Interviewer: The site offers an exposed strand backbone beside hydrophobic side chains and a partly polar helix. How does a nanobody meet both kinds of chemistry? The target is a putative pterin-4-alpha-carbinolamine dehydratase from Nocardiopsis flavescens.

Target sequence: MGETVKLTEEQIRDGLTRLDGWELDPEGPVLRRTLRLVGFPEAVSLVNTVAQAAEQAGHHPDIDIRYDTVHLALATHSEGAVTEKDMALAARIDELVPQG

Starting nanobody: QVQLQESGGGTVQPGGSLKLSCSAAPEDAFGNLFMGWFRQAPGQEREFVAGIGMGGDKTYYADSVKGRFTISRDNAMNAVYLQMNSVKAEDTAVYYCAAVRFMLLGNPGTNFEYWGQGTQVTVSS

A model of the two together, with the target as the first chain:
């Protein structure tokens, strides 16, 4: 519960200092992370792990699988912005991927 | 929860061969795991030996075992193997089977989630 508040660029960059491998897209208010796996089955396994965490959080990334590469994008589409929900899920995903 | 069980440890002479096996339970978890072998000699840190991707064609080896050890897997048998050839005294250690749900490119041998109990390999004359 609680209102979703758009984060300023300063707040996002401050939050990024506590994340690993995430970046703010220069073209829009989107957090992005690219993960390269040793193979396609591993990429699918990562996506399944992320999907469970997203469902538990009630907030979901855009996910794009290119063979052994997974692109994750986080934004709050209803706000057209990055919010605390995006930052929290990014941090949760960092915990699932120990080394970034 | 995944459980791993090693077998095949024992005593072998220098220059000899030994094959280790590891199985996973539940059986349906095996095909979705990146599998690896580690070893730990007395007084030493546990070190990566070999790893193998889910498809079985991506293999990784520590420099100390390249050319002598071969990792393989049989997803139909739910087993991963370590064929140890041309063994040396330095190979004496407890060998651990390990697994993880996915492995990032560039970091094989790190962040394994599941571990077996270990099997002793002793290289002695």
């Amino acid at each position: 519960m609680g209102e979703t508040v758009k984060l300023t660029e300063e707040q996002i960059r401050d939050g990024l200092t506590r994340l690993d491998g995430w970046e703010l897209d220069p073209e829009g208010p989107v957090l992005r992370r690219t993960l390269r796996l040793v193979g396609f089955p591993e990429a699918v396994s990562l996506v399944n792990t992320v999907a469970q965490a997203a469902e538990q959080a009630g907030h979901h990334p855009d996910i794009d699988i290119r063979y052994d590469t997974v692109h994750l994008a986080l934004a709050t589409h209803s706000e057209g912005a990055v919010t605390e929900k995006d930052m929290a899920l990014a941090a949760r995903i960092d915990e699932l991927v120990p080394q970034g | 929860q995944v459980q791993l069980q090693e077998s095949g440890g024992g005593t072998v002479q220098p220059g000899g061969s030994l094959k280790l096996s590891c199985s996973a339970a539940p059986e349906d978890a095996f095909g979705n795991l990146f599998m690896g072998w580690f070893r730990q000699a007395p007084g030493q840190e546990r070190e990566f030996v070999a790893g193998i991707g889910m498809g079985g064609d991506k293999t990784y080896y520590a420099d100390s075992v390249k050319g002598r050890f071969t990792i393989s897997r049989d997803n139909a048998m739910n087993a991963v193997y370590l064929q140890m050839n041309s063994v040396k005294a330095e190979d004496t250690a407890v060998y651990y089977c390990a697994a993880v749900r996915f492995m990032l490119l560039g970091n094989p041998g790190t962040n394994f989630e599941y571990w077996g109990q270990g099997t002793q390999v002793t290289v002695s004359s």

Designer: Every structure and outcome here is computed rather than measured, and numbering is sequential along each chain. In the starting design, our first reference, CDR3 residues M103 and L105 form backbone hydrogen bonds with target V38 and R36, while F102 lies between that strand and the helix. CDR1 and CDR2 meet target V38, P41 and E42.

Interviewer: Say we put F102I/N111D into the binder. Gain, loss, or no real change?

Designer: No real change is predicted, so the reference stays. Binder F102 touches target L37, E42, S45, L46, T49 and V97; the smaller isoleucine reaches only L46, V97 and P98. Binder D111 loosens against target P98 and Q99, and K58 and R101 lose their hydrogen bonds. Binder M54 gains target S45, but the contacts don't readily explain the even result.

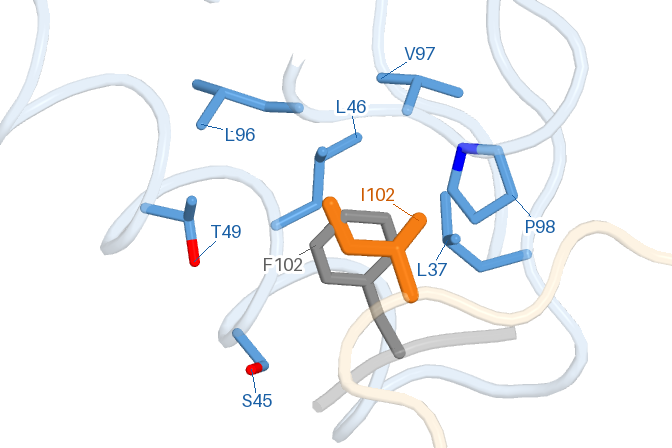
F102I near target L37, L46, V97 and P98, with the old side chain gray, the new one orange and target residues blue. The close-ups each come from a single predicted structure, whose polar contacts are dashed; only those that persist from model to model count as bonds in the text.

Interviewer: Tell me if F34L/Y60R compromises binding.

Designer: Yes, predicted binding suffers, and no reliable pose emerges. Binder F34 rests on target V38, and Y60 grazes it. Removing both rings and adding a charge may suit that valine poorly, though either mutation could be responsible.

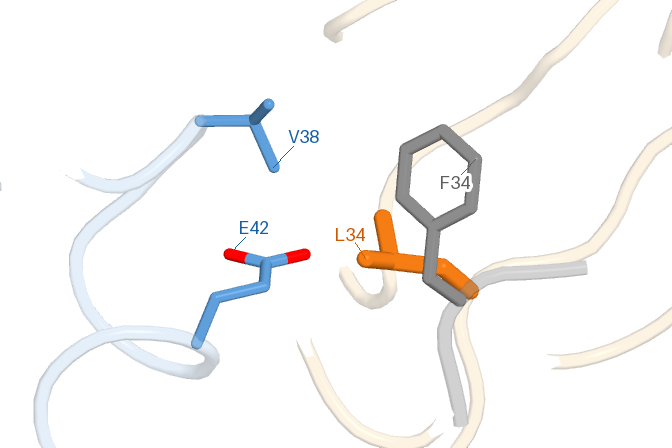
F34L beside target V38 and E42.

Interviewer: Is F102L likely to be harmful?

Designer: Yes, likely harmful, and its placement is uncertain. Leucine remains hydrophobic but may not span target L37, L46 and V97 as the ring does. Size alone can't be the reason, since the isoleucine variant holds level.

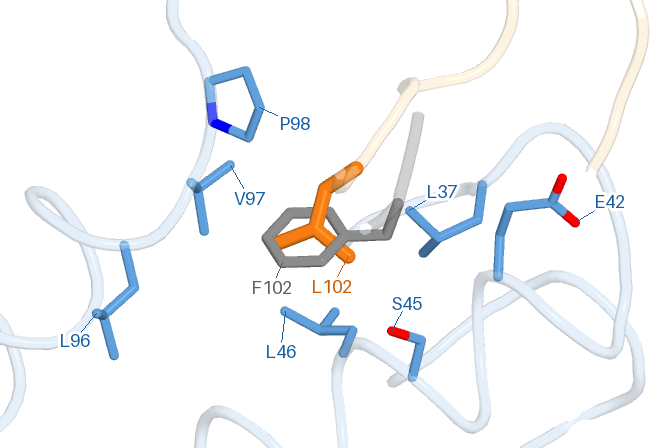
F102L among target L37, E42, L46 and V97.

Interviewer: Suppose we make F102Y/T110S. Which way does binding go?

Designer: A predicted loss, with no dependable pose. Tyrosine adds a hydroxyl to a ring in largely hydrophobic surroundings, while serine trims binder T110, which only brushes target Q99. Their effects can't be separated.

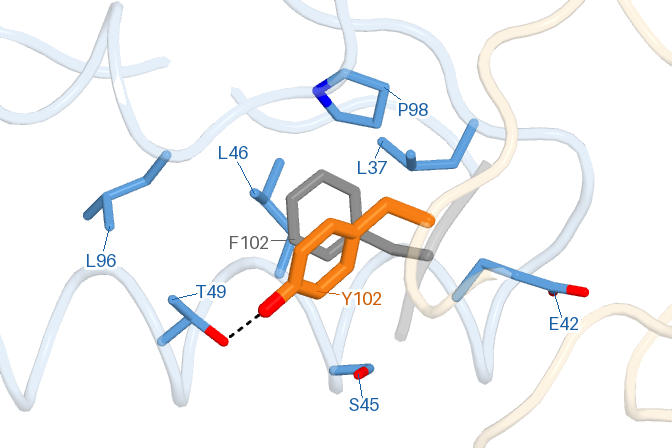
F102Y near target L37, L46, T49 and L96.

Interviewer: Does T110V compromise binding?

Designer: No, predicted binding is intact, but no better, so we keep the reference. Swapping hydroxyl for methyl trades a faint touch on target Q99 for packing against G100, which apparently adds little.

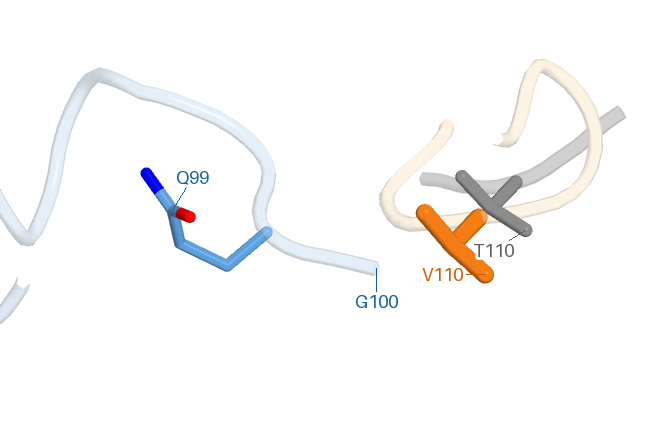
T110V beside target Q99 and G100.

Interviewer: Is G31K/G53T likely to hurt?

Designer: No, likely beneficial, and it becomes the reference. Binder G53 hardly reaches target E42, whereas threonine has a side chain to lay against V38. Position 31 makes no lasting contact either way. The added packing is a plausible cause, but it isn't isolated.

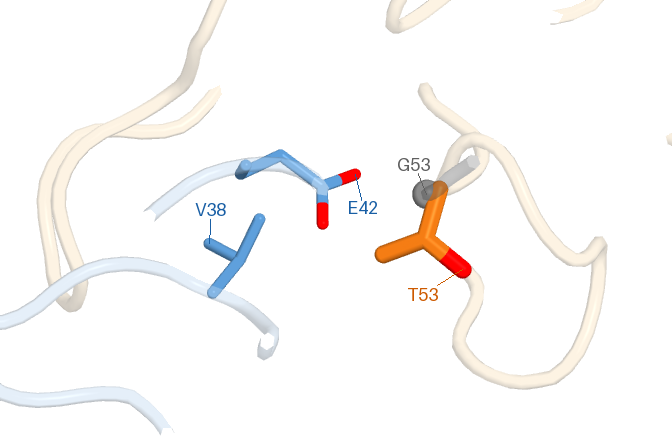
G53T near target V38 and E42.

Interviewer: Say we add M35F/L105V. Gain, loss, or no real change?

Designer: A predicted gain, and both carry forward. Binder V105 keeps the backbone bond to target R36 and extends its packing from R36 to L37 and V38. Beta-branched valine favors strand geometry, which may help. Binder position 35 stays off the target, though it could contribute indirectly.

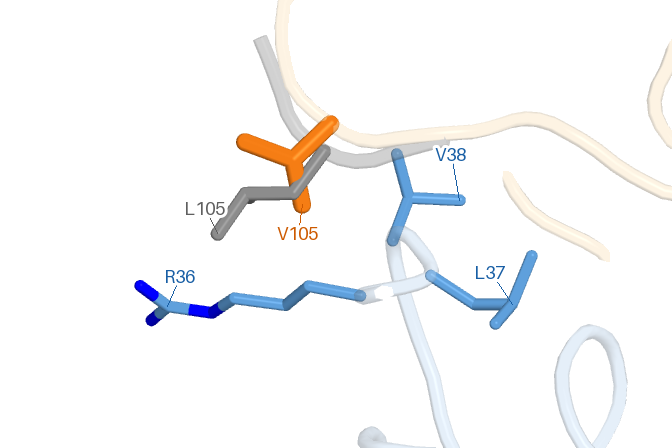
L105V along target R36, L37 and V38.

Interviewer: Tell me if M54E/R101L/T110Y compromises binding.

Designer: Yes, severely in the prediction, and no trustworthy pose remains. In the reference, binder M54 lies on target P41 and E42, with a backbone hydrogen bond to E42, so a glutamate there could be repelled. Binder R101 has a backbone bond to target S45, and T110 has no stable contact. Repulsion is only one candidate among these changes.

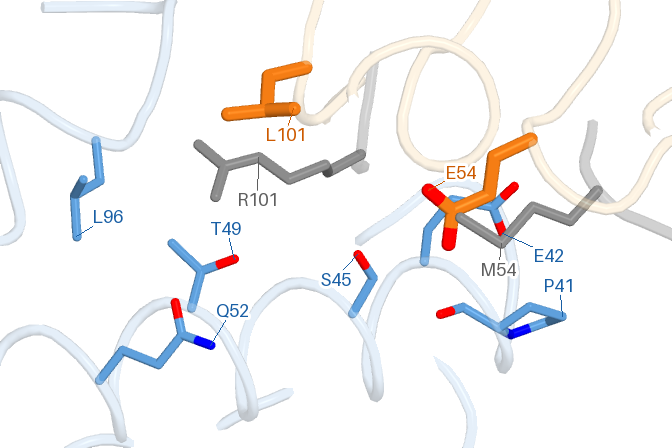
M54E and R101L near target P41, E42, S45 and T49.

Interviewer: Is N107Q/P108I/T110R likely to be harmful?

Designer: No, likely beneficial, making this the reference. None of the old residues holds a steady contact. Now binder Q107 skims target Q99, I108 skims V38, and R110 stays clear. Such light contacts explain little; replacing proline might let the loop settle differently.

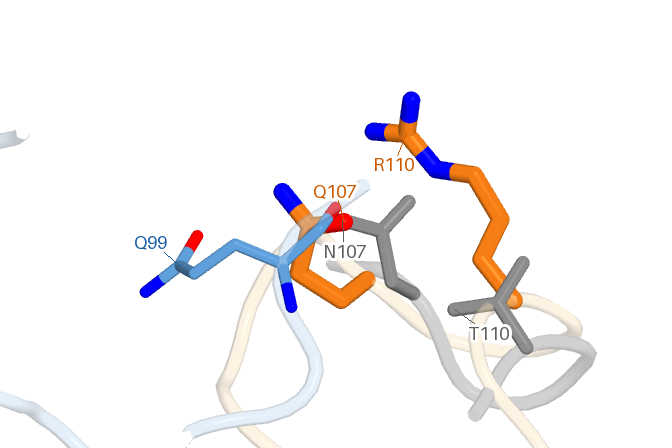
N107Q and T110R near target Q99.

Interviewer: Suppose we introduce F34M/L104F. What happens to binding?

Designer: A predicted loss. Binder M34 still meets target V38. F104 keeps the leucine's contacts with target L35, L37 and V97 and adds L46 and P98, but binder F102 loses V97 and V105 loses L37. The larger ring may crowd its neighbors, although losing the ring at 34 could also matter.

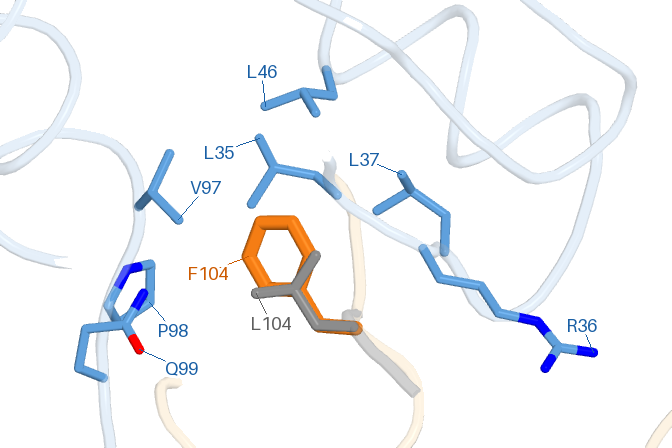
L104F among target L35, L37, L46, V97 and P98.

Interviewer: Does Y60F/F102Y compromise binding?

Designer: Yes, the prediction is weaker. Binder F60 sits more firmly on target V38 than tyrosine does. Y102 keeps most of the ring's contacts, loses target P98 and hydrogen-bonds to the L96 backbone. That bond may not repay the cost of taking a hydroxyl out of water. Both steps containing F102Y fare worse, but neither tests it alone.

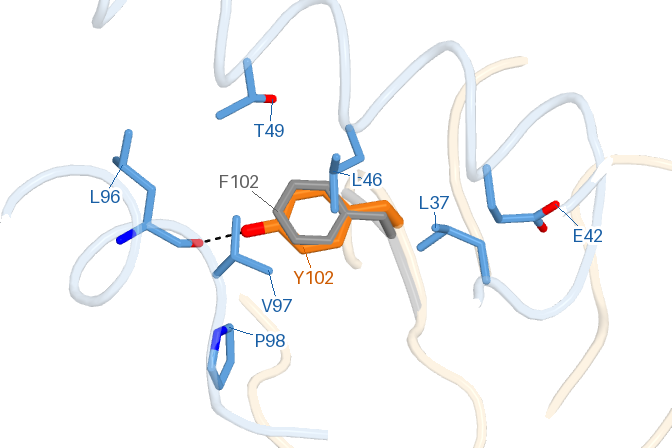
F102Y near target L37, L46, L96 and V97.

Interviewer: Is G106D likely to do harm?

Designer: No, likely beneficial, and it joins the reference. Binder G106 has no persistent contact, and aspartate only grazes target Q99. The gain belongs to this mutation, yet the contacts hardly account for it. Replacing glycine may steady the loop.

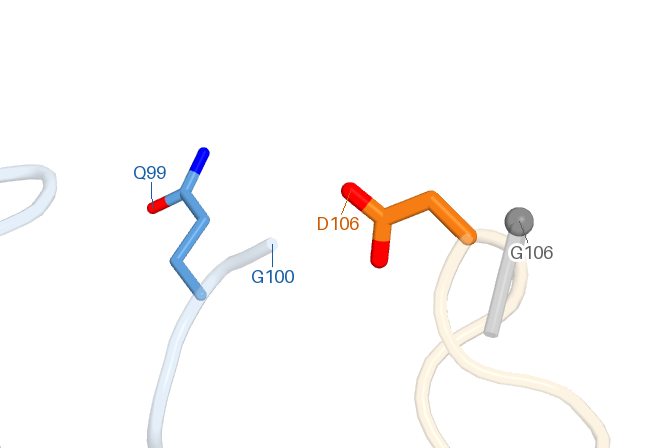
G106D near target Q99 and G100.

Interviewer: Say we engineer in M103W. Gain, loss, or no real change?

Designer: A large predicted loss, with no credible pose. Binder M103 both pairs its backbone with target V38 and packs against it. A bulky, rigid indole probably can't fit where flexible methionine does without disturbing that pairing.

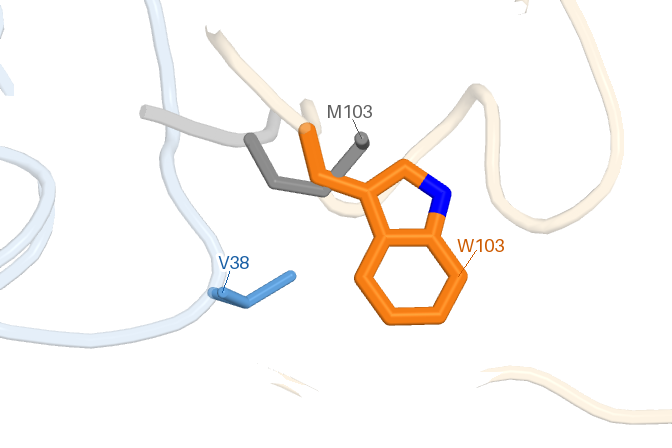
M103W beside target V38.

Interviewer: Tell me if N32Q compromises binding.

Designer: No, predicted binding is about the same, and the reference stands. Binder N32 just brushes target S45, and the longer glutamine makes no regular contact, so that touch seems dispensable.

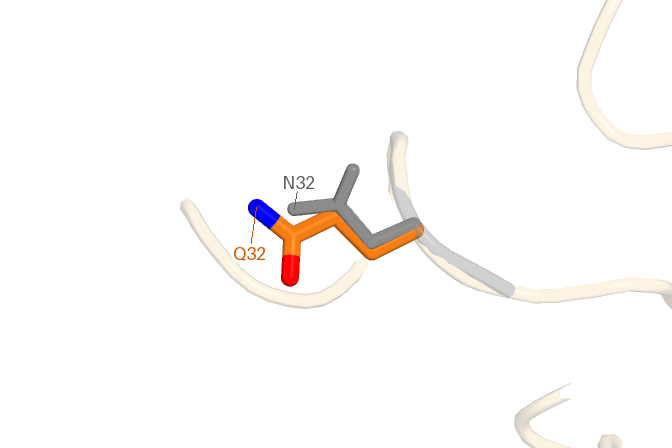
N32Q, with no target residue close enough to be drawn.

Interviewer: Is F34I/M54L likely to be harmful?

Designer: Yes, likely harmful. Binder L54 preserves methionine's contacts, but I34 leaves target V38 for E42, which binder T53 now touches too. Binder R101 loses its bond to target S45, and F102 loses L37 and E42. The interface seems to shift, perhaps because of position 34.

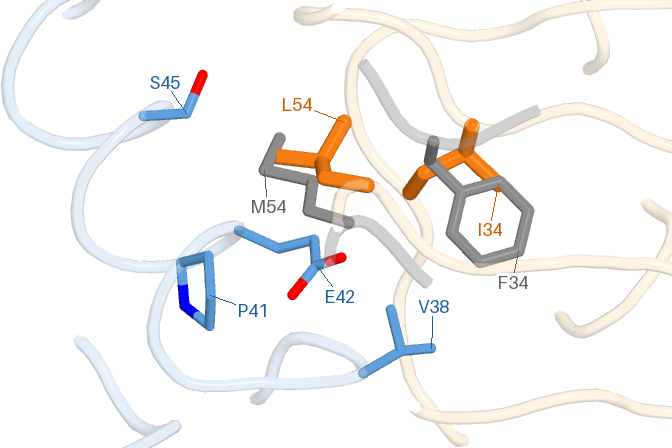
M54L and F34I near target V38, P41, E42 and S45.

Interviewer: And with F34P, is it a gain, a loss, or no real change?

Designer: A predicted loss. Proline also moves from target V38 to E42, and the same R101 and F102 contacts disappear, despite a new bond from binder Q107 to the target G100 backbone. This single mutation suggests that F34 helps hold CDR3 in place.

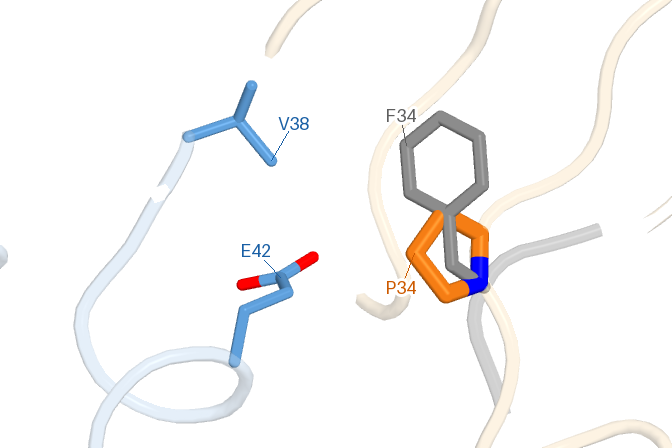
F34P near target V38 and E42.

Interviewer: Which design comes out best overall?

Designer: The one carrying G31K/M35F/G53T/L105V/G106D/N107Q/P108I/T110R. Its predicted binding is far better than the starting design's, and its interface is modelled with confidence.

Final nanobody: QVQLQESGGGTVQPGGSLKLSCSAAPEDAFKNLFFGWFRQAPGQEREFVAGITMGGDKTYYADSVKGRFTISRDNAMNAVYLQMNSVKAEDTAVYYCAAVRFMLVDQIGRNFEYWGQGTQVTVSS

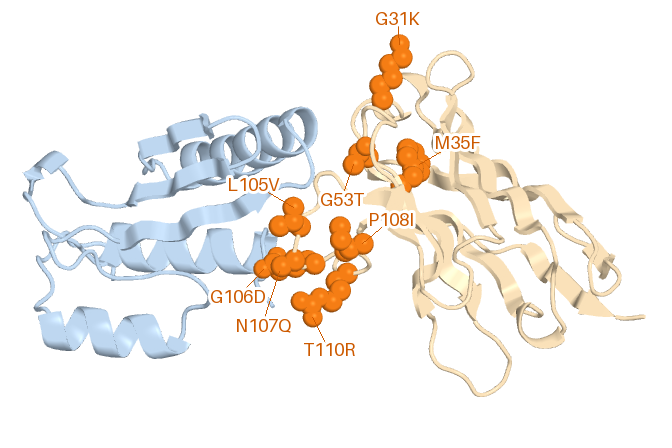
The final complex, with the target pale blue, the binder pale orange and side chains that differ from the start as orange spheres.

Interviewer: So what does this target want from a binder?

Designer: The predictions favor backbone pairing with target R36 and V38, through a compact valine at binder 105 and a flexible methionine at 103. They favor surrounding target V38 with binder F34, T53 and Y60, while K58 hydrogen-bonds to its backbone. Phenylalanine at binder 102 suits the patch around target L37, L46 and V97, with a modest leucine at 104 against target L35 and L37. On the helix, uncharged binder M54 covers target P41 and E42, and R101 bonds to S45. Further out, they favor aspartate over glycine at binder 106.

They disfavor tryptophan at binder 103, leucine at 102 and proline at 34, and every other replacement of F34 appears in a weaker design. Tyrosine at 102, phenylalanine at 104 and glutamate at 54 are suspect, though only seen in combination. Extra contacts alone don't ensure better predicted binding, especially when neighboring residues lose theirs.